Biochemist: One helical leucine of the target has several of the starting binder's side chains gathered around it. The target is a helix-turn-helix domain protein from Clostridium: MNKTATFIEVFETIETGSSAVYEDLPENTFAEKIFKLRMLHGLTQRQFAARCGIGYSSVCKYELGYTPSSYNLEKIIDALNLDINYFD

The starting design is an 89-residue minibinder: SMRYIPVEVGGREIPVLLTVASEEDAKKFAELMKEVIEKYDVDLLRLVKAGDRFFYSAYAKDKDDELVEVAISDSIRKLIEKVRKLFEQ

Computed backbone of the complex, before any changes:
């Protein structure tokens, strides 16, 4: 069975009620903030990357704790209409 | 803070990425995922504690060898079912 095709079709957000359940997610680090933002918007990692105009592999790495470029930080801030100091 | 805990399950060592959750929670989660880990190519688990809730994630490598989130749930039972659907389609 082809793993690649099934990954595209399987991503789902949490099936419980409102997005309010995600408000309690920690946001102390960049990785935590990105994960929380994605969950609050109800997006897969691929959808989040498309929404922000950044690479899919970048989103995957950021959520695993990698340091972002300032270029991608600016794109995320602009795409999601965040305060300029949101990731400080 | 985020940290990785190696957990031996099903003859494999699986990294569990923790956010706020304890090492004990990571071991319990990995043990409950044993059948999934033994049967499928799951490469990493993630456990996030948010208040009194847990969010559980499974990661696998895609065709480009990137670790990607293939399933997430606030229920380990539902996480297992999502992983099964992914690998058995």
């Amino acid at each position: 069975m082809n793993k690649t095709a099934t990954f595209i079709e399987v991503f789902e957000t949490i099936e419980t009620g409102s997005s309010a359940v995600y408000e309690d997610l920690p946001e102390n680090t960049f990785a935590e903030k990105i994960f929380k933002l994605r969950m609050l918007h109800g997006l897969t990692q691929r959808q989040f990357a498309a929404r922000c105009g950044i690479g899919y592999s970048s989103v995957c790495k950021y959520e695993l704790g990698y340091t972002p470029s300032s270029y991608n930080l600016e794109k995320i801030i602009d795409a999601l209409n965040l305060d300029i100091n949101y990731f400080d | 803070s985020m940290r990785y805990i190696p957990v031996e399950v099903g003859g494999r060592e699986i990294p569990v990425l923790l956010t706020v959750a304890s090492e004990e929670d990571a071991k319990k989660f990995a043990e409950l995922m044993k059948e999934v880990i033994e049967k499928y190519d799951v490469d990493l688990l993630r456990l996030v504690k948010a208040g009194d809730r847990f969010f559980y994630s499974a990661y696998a490598k895609d065709k480009d060898d990137e670790l990607v989130e293939v399933a997430i749930s606030d229920s380990i039972r539902k996480l297992i079912e999502k992983v099964r659907k992914l690998f058995e389609q």

Structural biologist: That leucine is target L64, met by binder M2, L17, Y59 and L67. Every structure and outcome here is computed by a prediction model, not measured in an assay.

Biochemist: What comes of T19→S + D74→F, in the binder's second strand and a loop?

Structural biologist: The modelled interface improves greatly, making this the running best. S19 hydrogen-bonds to target E32, where threonine only packed. D74 had no steady partner, whereas F74 lies against target E15, G17, V21 and Y22, with a backbone hydrogen bond to E15. Trading a carboxylate for a ring plausibly suits that partly acidic, partly greasy patch, though either replacement could be responsible.

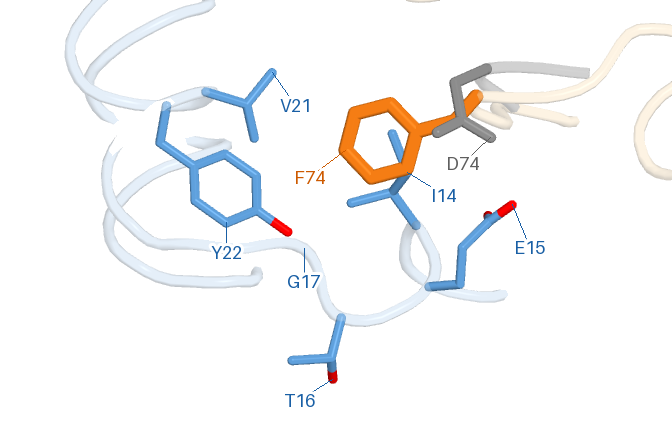
D74→F near target E15, V21 and Y22, with the old side chain gray, the new one orange and target residues blue. Each close-up shows one of several predicted models, with close polar atoms joined by dashes; the text follows the consensus of the predictions, so the two can differ.

Biochemist: And Y4→H + K63→R + E69→S + I72→V, across strands and loops?

Structural biologist: It is less likely to bind than the running best, by the model. H4 loses tyrosine's hydrogen bond to the target L64 backbone, S69 gives up the salt bridge to target R38, and V72 slips off target F35. New contacts, R63 with target F7 and S69 with target E12, apparently don't compensate.

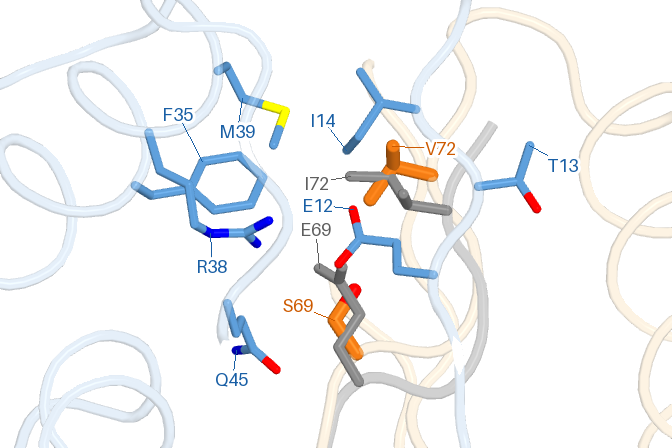
E69→S + I72→V with target E12, F35, R38 and M39.

Biochemist: What about S19→R + K63→I + E69→G + F87→H?

Structural biologist: The modelled interface deteriorates sharply, with no reliable placement for the binder. Serine's bond to target E32 and glutamate's bridge to target R38 may both be missed; positions 63 and 87 hardly reached the target.

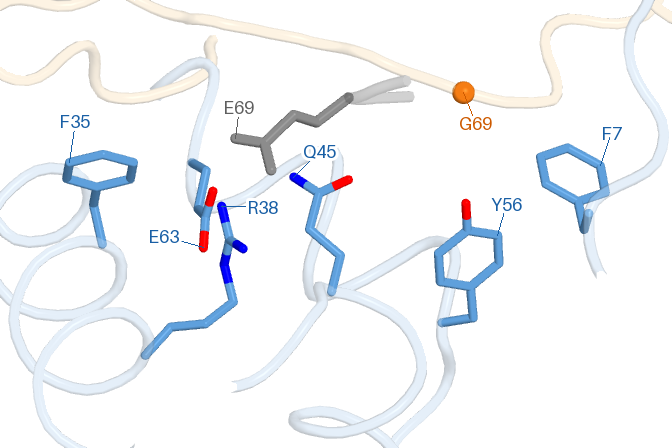
E69→G laid onto the earlier pose, near target R38 and Q45.

Biochemist: Take E38→Q in the binder's first helix with a loop change: E38→Q + E66→K.

Structural biologist: Binding becomes less likely, by the model. Position 38 has no steady contact either way. E66 hydrogen-bonded to target S57 and paired with target K61; lysine only rests on S57, and its charge may be unwelcome near K61.

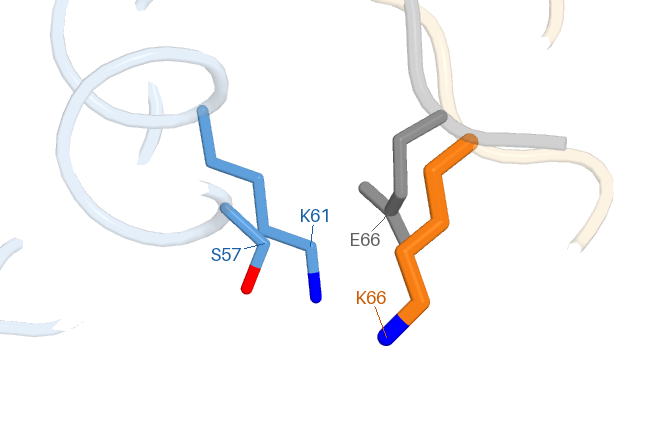
E66→K beside target S57 and K61.

Biochemist: How does F55→W + F74→Y fare?

Structural biologist: The modelled interface deteriorates badly. On the fourth strand, F55 touched target I14, V21, Y22, L25, F35 and M39; tryptophan keeps only Y22, L25 and M39. Y74 leaves phenylalanine's patch to hydrogen-bond with the target V10 backbone. Extra bulk or polarity may fit these spots poorly.

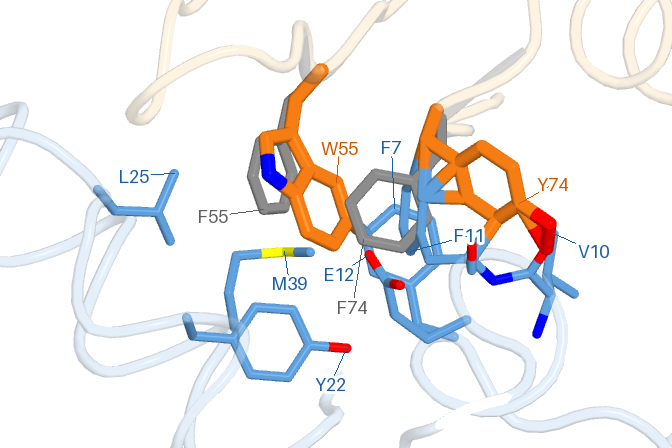
F55→W + F74→Y near target V10, Y22, L25 and M39, with the old binder laid onto the new pose.

Biochemist: And Y4→W + L18→I + E66→I + V68→P?

Structural biologist: This design is more likely to bind, by the model, and becomes the running best. On the first strand, W4 packs against target L64 in place of a hydrogen bond. I66 exchanges polar bonds for packing along target Y56, S57 and C60. P68 touches more lightly than valine, and position 18 stays clear of the target. Added hydrophobic contact may explain the gain.

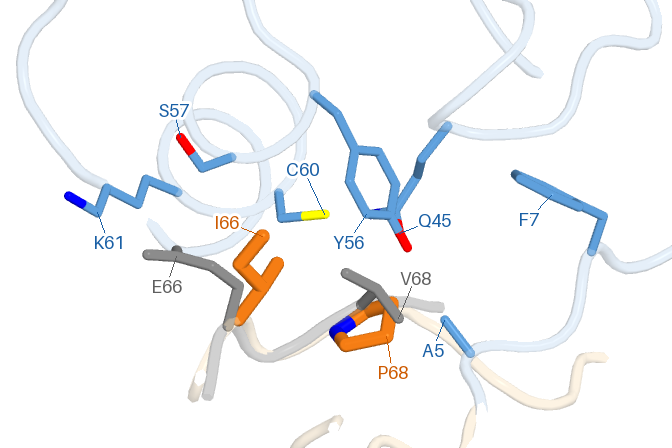
V68→P + E66→I with target Y56, S57, C60 and K61.

Biochemist: What happens with P68→V + F87→N?

Structural biologist: The modelled interface deteriorates. Valine regains target Y56, while N87, in the second helix, loses a faint touch on target N2 and K3. Binder F55 also lets go of target V21 and F35. Proline may help shape the loop, but this pair cannot establish that.

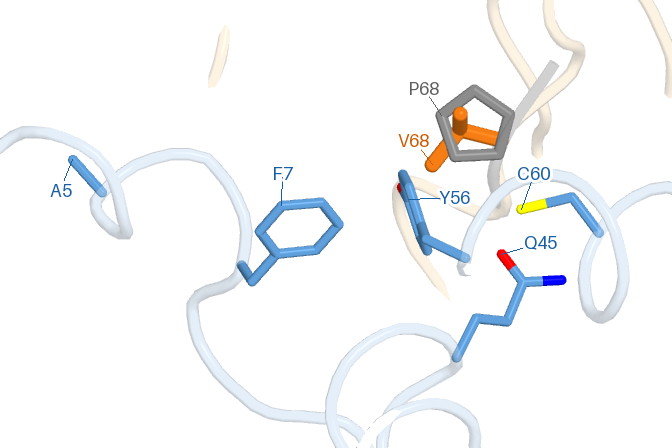
P68→V near target Q45, Y56 and C60.

Biochemist: Consider Y40→E + D43→E + G51→Y + V70→H.

Structural biologist: Binding is far less likely, by the model, which finds no trustworthy pose. The original residues only grazed target M1, K3, D24 and I8, respectively, so the contacts don't explain this.

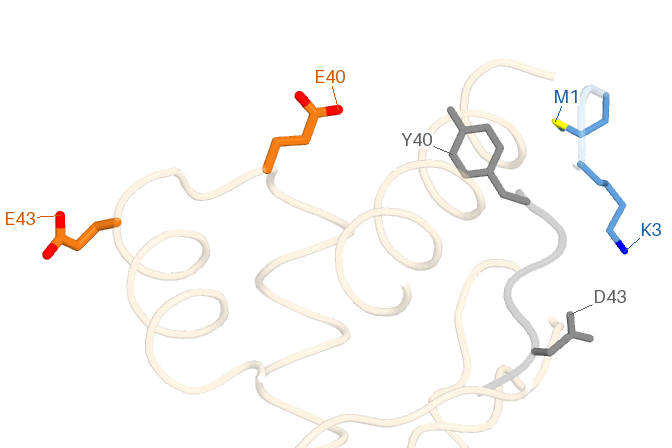
Y40→E + D43→E laid onto the earlier pose, near target M1 and K3.

Biochemist: What about R46→E + F74→Y?

Structural biologist: The modelled interface deteriorates severely, and the binder shifts. On the third strand, R46 lay against target F35 and hydrogen-bonded to the target E63 backbone. Glutamate holds neither, perhaps repelled by E63. Y74 touches target E15 instead of V21 and Y22.

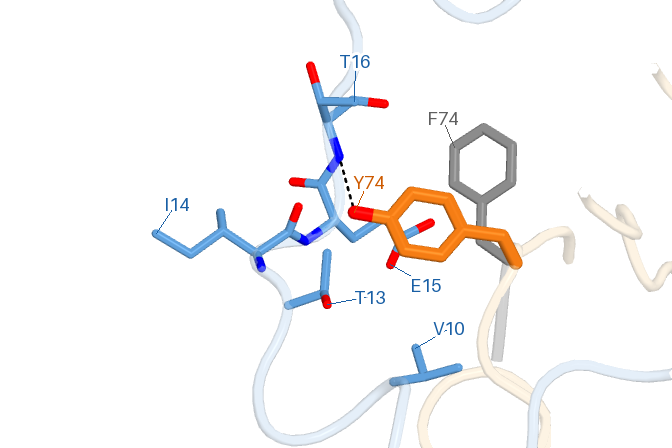
F74→Y near target I14 and E15, with the old binder laid onto the new pose.

Biochemist: And R46→L + A50→V + L67→K + F87→Y?

Structural biologist: By the model, it is much less likely to bind, and no dependable pose emerges. Leucine cannot make arginine's side-chain hydrogen bond, valine adds bulk beside target D24 and L25, and lysine brings charge to target L64. Any of these could matter.

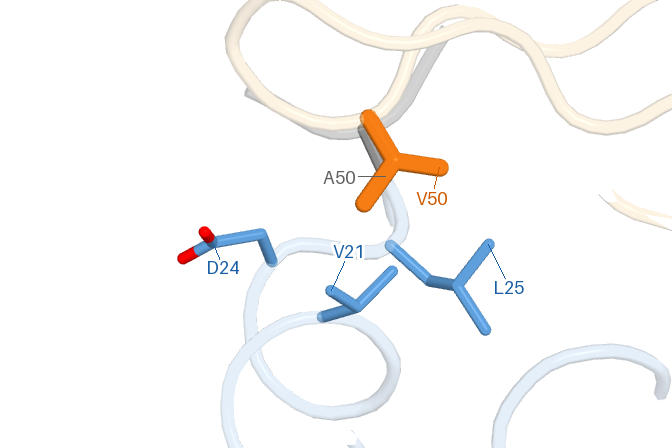
A50→V laid onto the earlier pose, beside target V21, D24 and L25.

Biochemist: How about A50→K + V70→N, on the third and fifth strands?

Structural biologist: Again the modelled interface deteriorates steeply, leaving the pose uncertain. Alanine sat against target D24 and L25, where there may be little room for more. V70 only brushed target I8, but its replacement could also contribute.

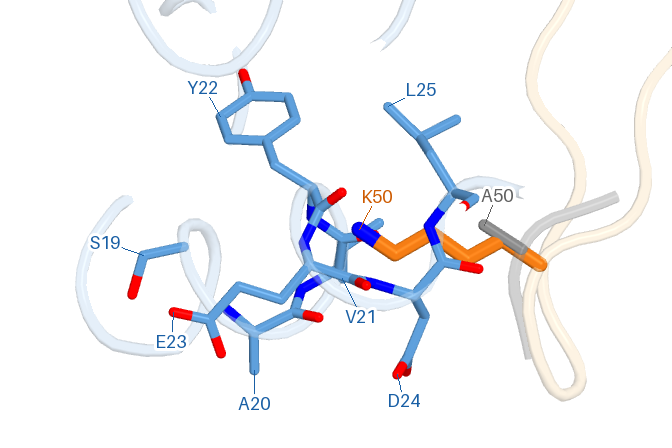
A50→K laid onto the earlier pose, near target V21, D24 and L25.

Biochemist: What does Y59→F + I72→V do, on the fourth and fifth strands?

Structural biologist: The modelled interface improves, giving a new running best. F59 still meets target L64, and V72 still meets target F35 and M39. The binder shifts, however: its V48 reaches target F35, and its R46 trades a backbone bond for a salt bridge to target E63, despite nearing target R38. Slightly smaller side chains may permit better seating. I72→V also appeared in a poorer design, so context seems to matter.

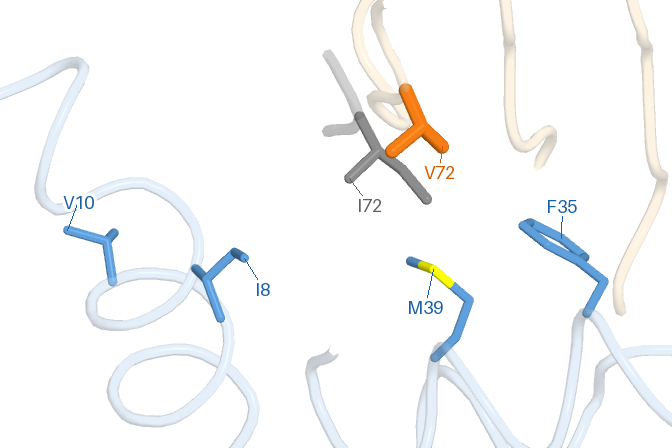
I72→V against target F35 and M39.

Biochemist: Then R46→I + V72→M?

Structural biologist: It is far less likely to bind, by the model. In a shifted pose, I46 loses both target F35 and the E63 salt bridge, while M72 keeps only target M39. Binder V48 leaves F35 too, so that ring loses several partners.

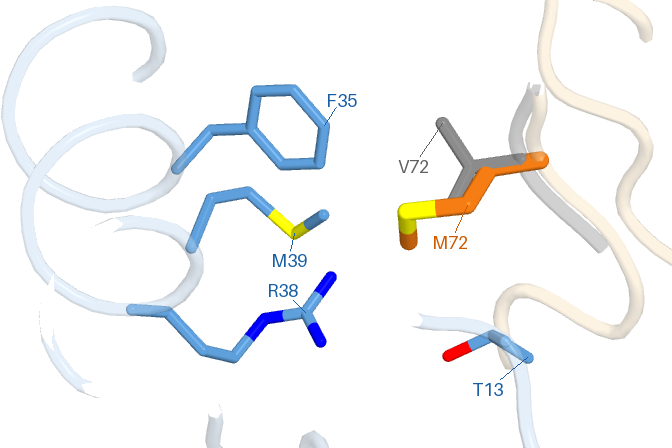
V72→M near target F35 and M39, with the old binder laid onto the new pose.

Biochemist: And R46→I + R53→T?

Structural biologist: A large deterioration of the modelled interface follows, with another shift. T53, on the fourth strand, keeps arginine's contact with target V21, but I46 scarcely reaches target E63 and L64. Losing R46 is the likelier cause, since both I46 designs suffer.

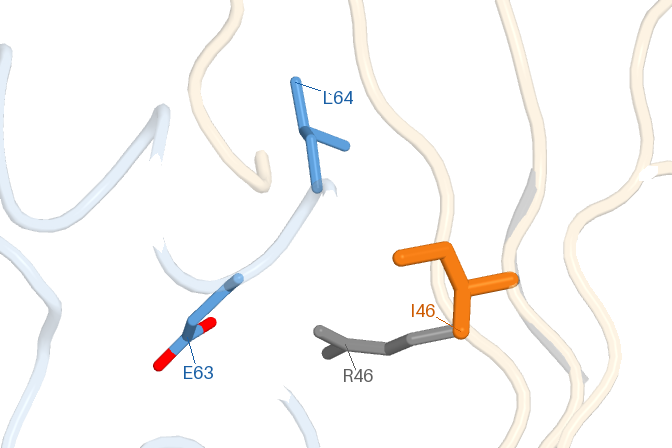
R46→I near target E63 and L64, with the old binder laid onto the new pose.

Biochemist: What of F55→Y + F59→Y?

Structural biologist: The model makes binding less likely. Y55 hydrogen-bonds to target D24 and the V21 backbone, and Y59 stays on target L64. Yet the binder moves, separating its R46 from target E63 and its V48 from target F35. New hydrogen bonds may not repay that repositioning.

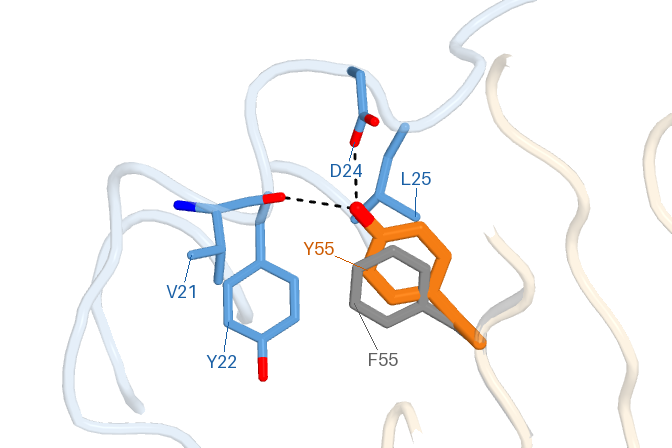
F55→Y among target V21, Y22, D24 and L25, with the old binder laid onto the new pose.

Biochemist: How does R53→K + K78→I compare?

Structural biologist: The modelled interface is essentially unchanged, so the running best stands. Lysine rests on target V21 as arginine did, and position 78, in the second helix, has no steady contact before or after.

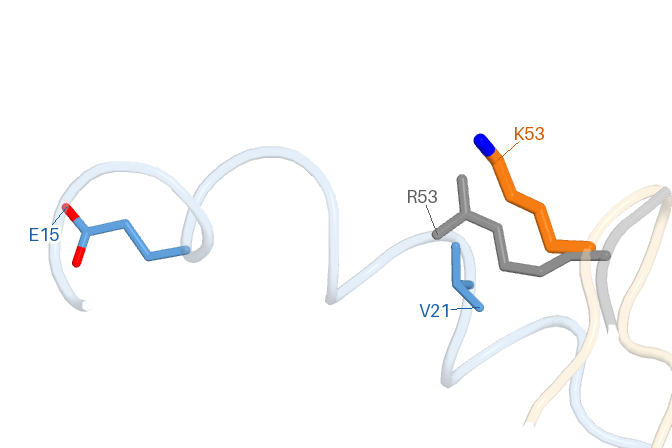
R53→K near target E15 and V21.

Biochemist: And S19→Y + R46→K?

Structural biologist: Binding is much less likely, by the model. Y19 packs on target A31 and E32 but lacks serine's hydrogen bond. K46 only skims target F35 and E63, hinting that positive charge alone cannot replace arginine's reach and flat end group, though Y19 may share the blame.

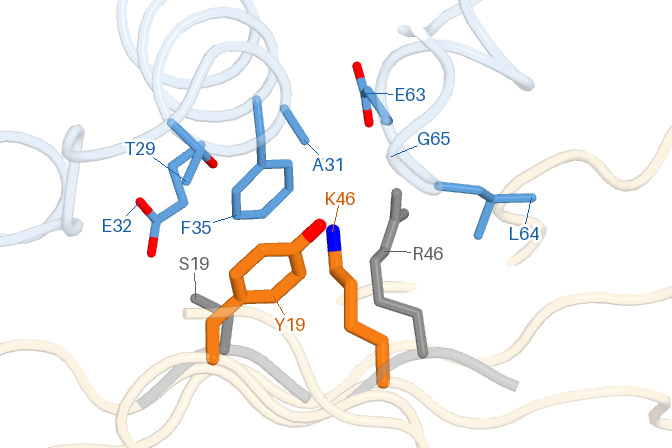
S19→Y + R46→K with target A31, E32, F35 and E63.

Biochemist: What about the loop pair L67→K + E69→W?

Structural biologist: The modelled interface deteriorates greatly as the binder shifts. K67 abandons target L64. W69 lands on target V10, giving up the salt bridge to target R38 and the backbone bond to target Q45. A greasy contact and a charge pair disappear together.

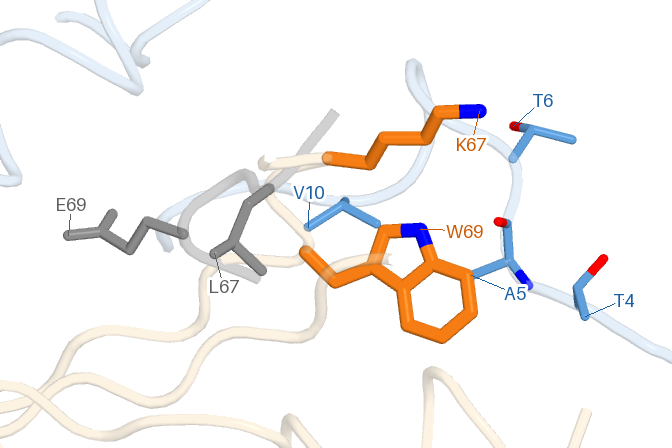
E69→W + L67→K near target T4, A5 and V10, with the old binder laid onto the new pose.

Biochemist: And L17→F + R53→Y + L67→F + E69→R?

Structural biologist: This design is far less likely to bind, by the model, and has no credible pose. Rings replacing the two leucines might crowd target L64, while R69 would put a positive charge by target R38. Y53's effect at target V21 cannot be separated out.

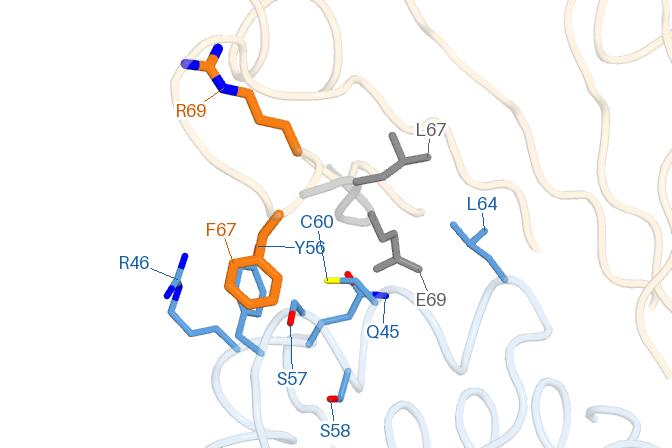
E69→R + L67→F laid onto the earlier pose, near target Q45, Y56 and L64.

Biochemist: Which design is best overall?

Structural biologist: The one carrying Y4→W + L18→I + T19→S + Y59→F + E66→I + V68→P + I72→V + D74→F. Its predicted interface is confident, and it is far more likely to bind than the start, by the model: SMRWIPVEVGGREIPVLISVASEEDAKKFAELMKEVIEKYDVDLLRLVKAGDRFFYSAFAKDKDDILPEVAVSFSIRKLIEKVRKLFEQ

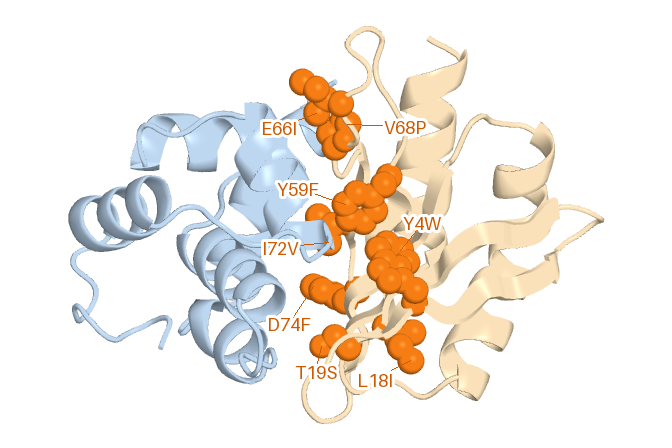
The final complex, target pale blue and binder pale orange, with side chains that differ from the start as orange spheres.

Biochemist: So what does this target want from a binder?

Structural biologist: The predictions favor hydrophobic cover held by a few polar links, although replacements came in groups, so individual preferences are inferences. Target L64 takes binder W4, L17, L44, F59 and L67. Target F35 takes binder V48 and V72, while binder I66 lines target Y56, S57 and C60. Phenylalanine suits binder position 55, against target V21, Y22 and L25, and position 74, by target E15. Alanine suits position 50.

For polar links, the model favors binder R46 lying on target F35 and pairing with E63, binder E69 pairing with target R38, and a small hydrogen-bonding serine at 19 facing target E32. It argues against replacing binder R46 or E69, enlarging positions 19 or 50, putting lysine at 66 or 67, and using tyrosine at 55 or 74 or tryptophan at 55.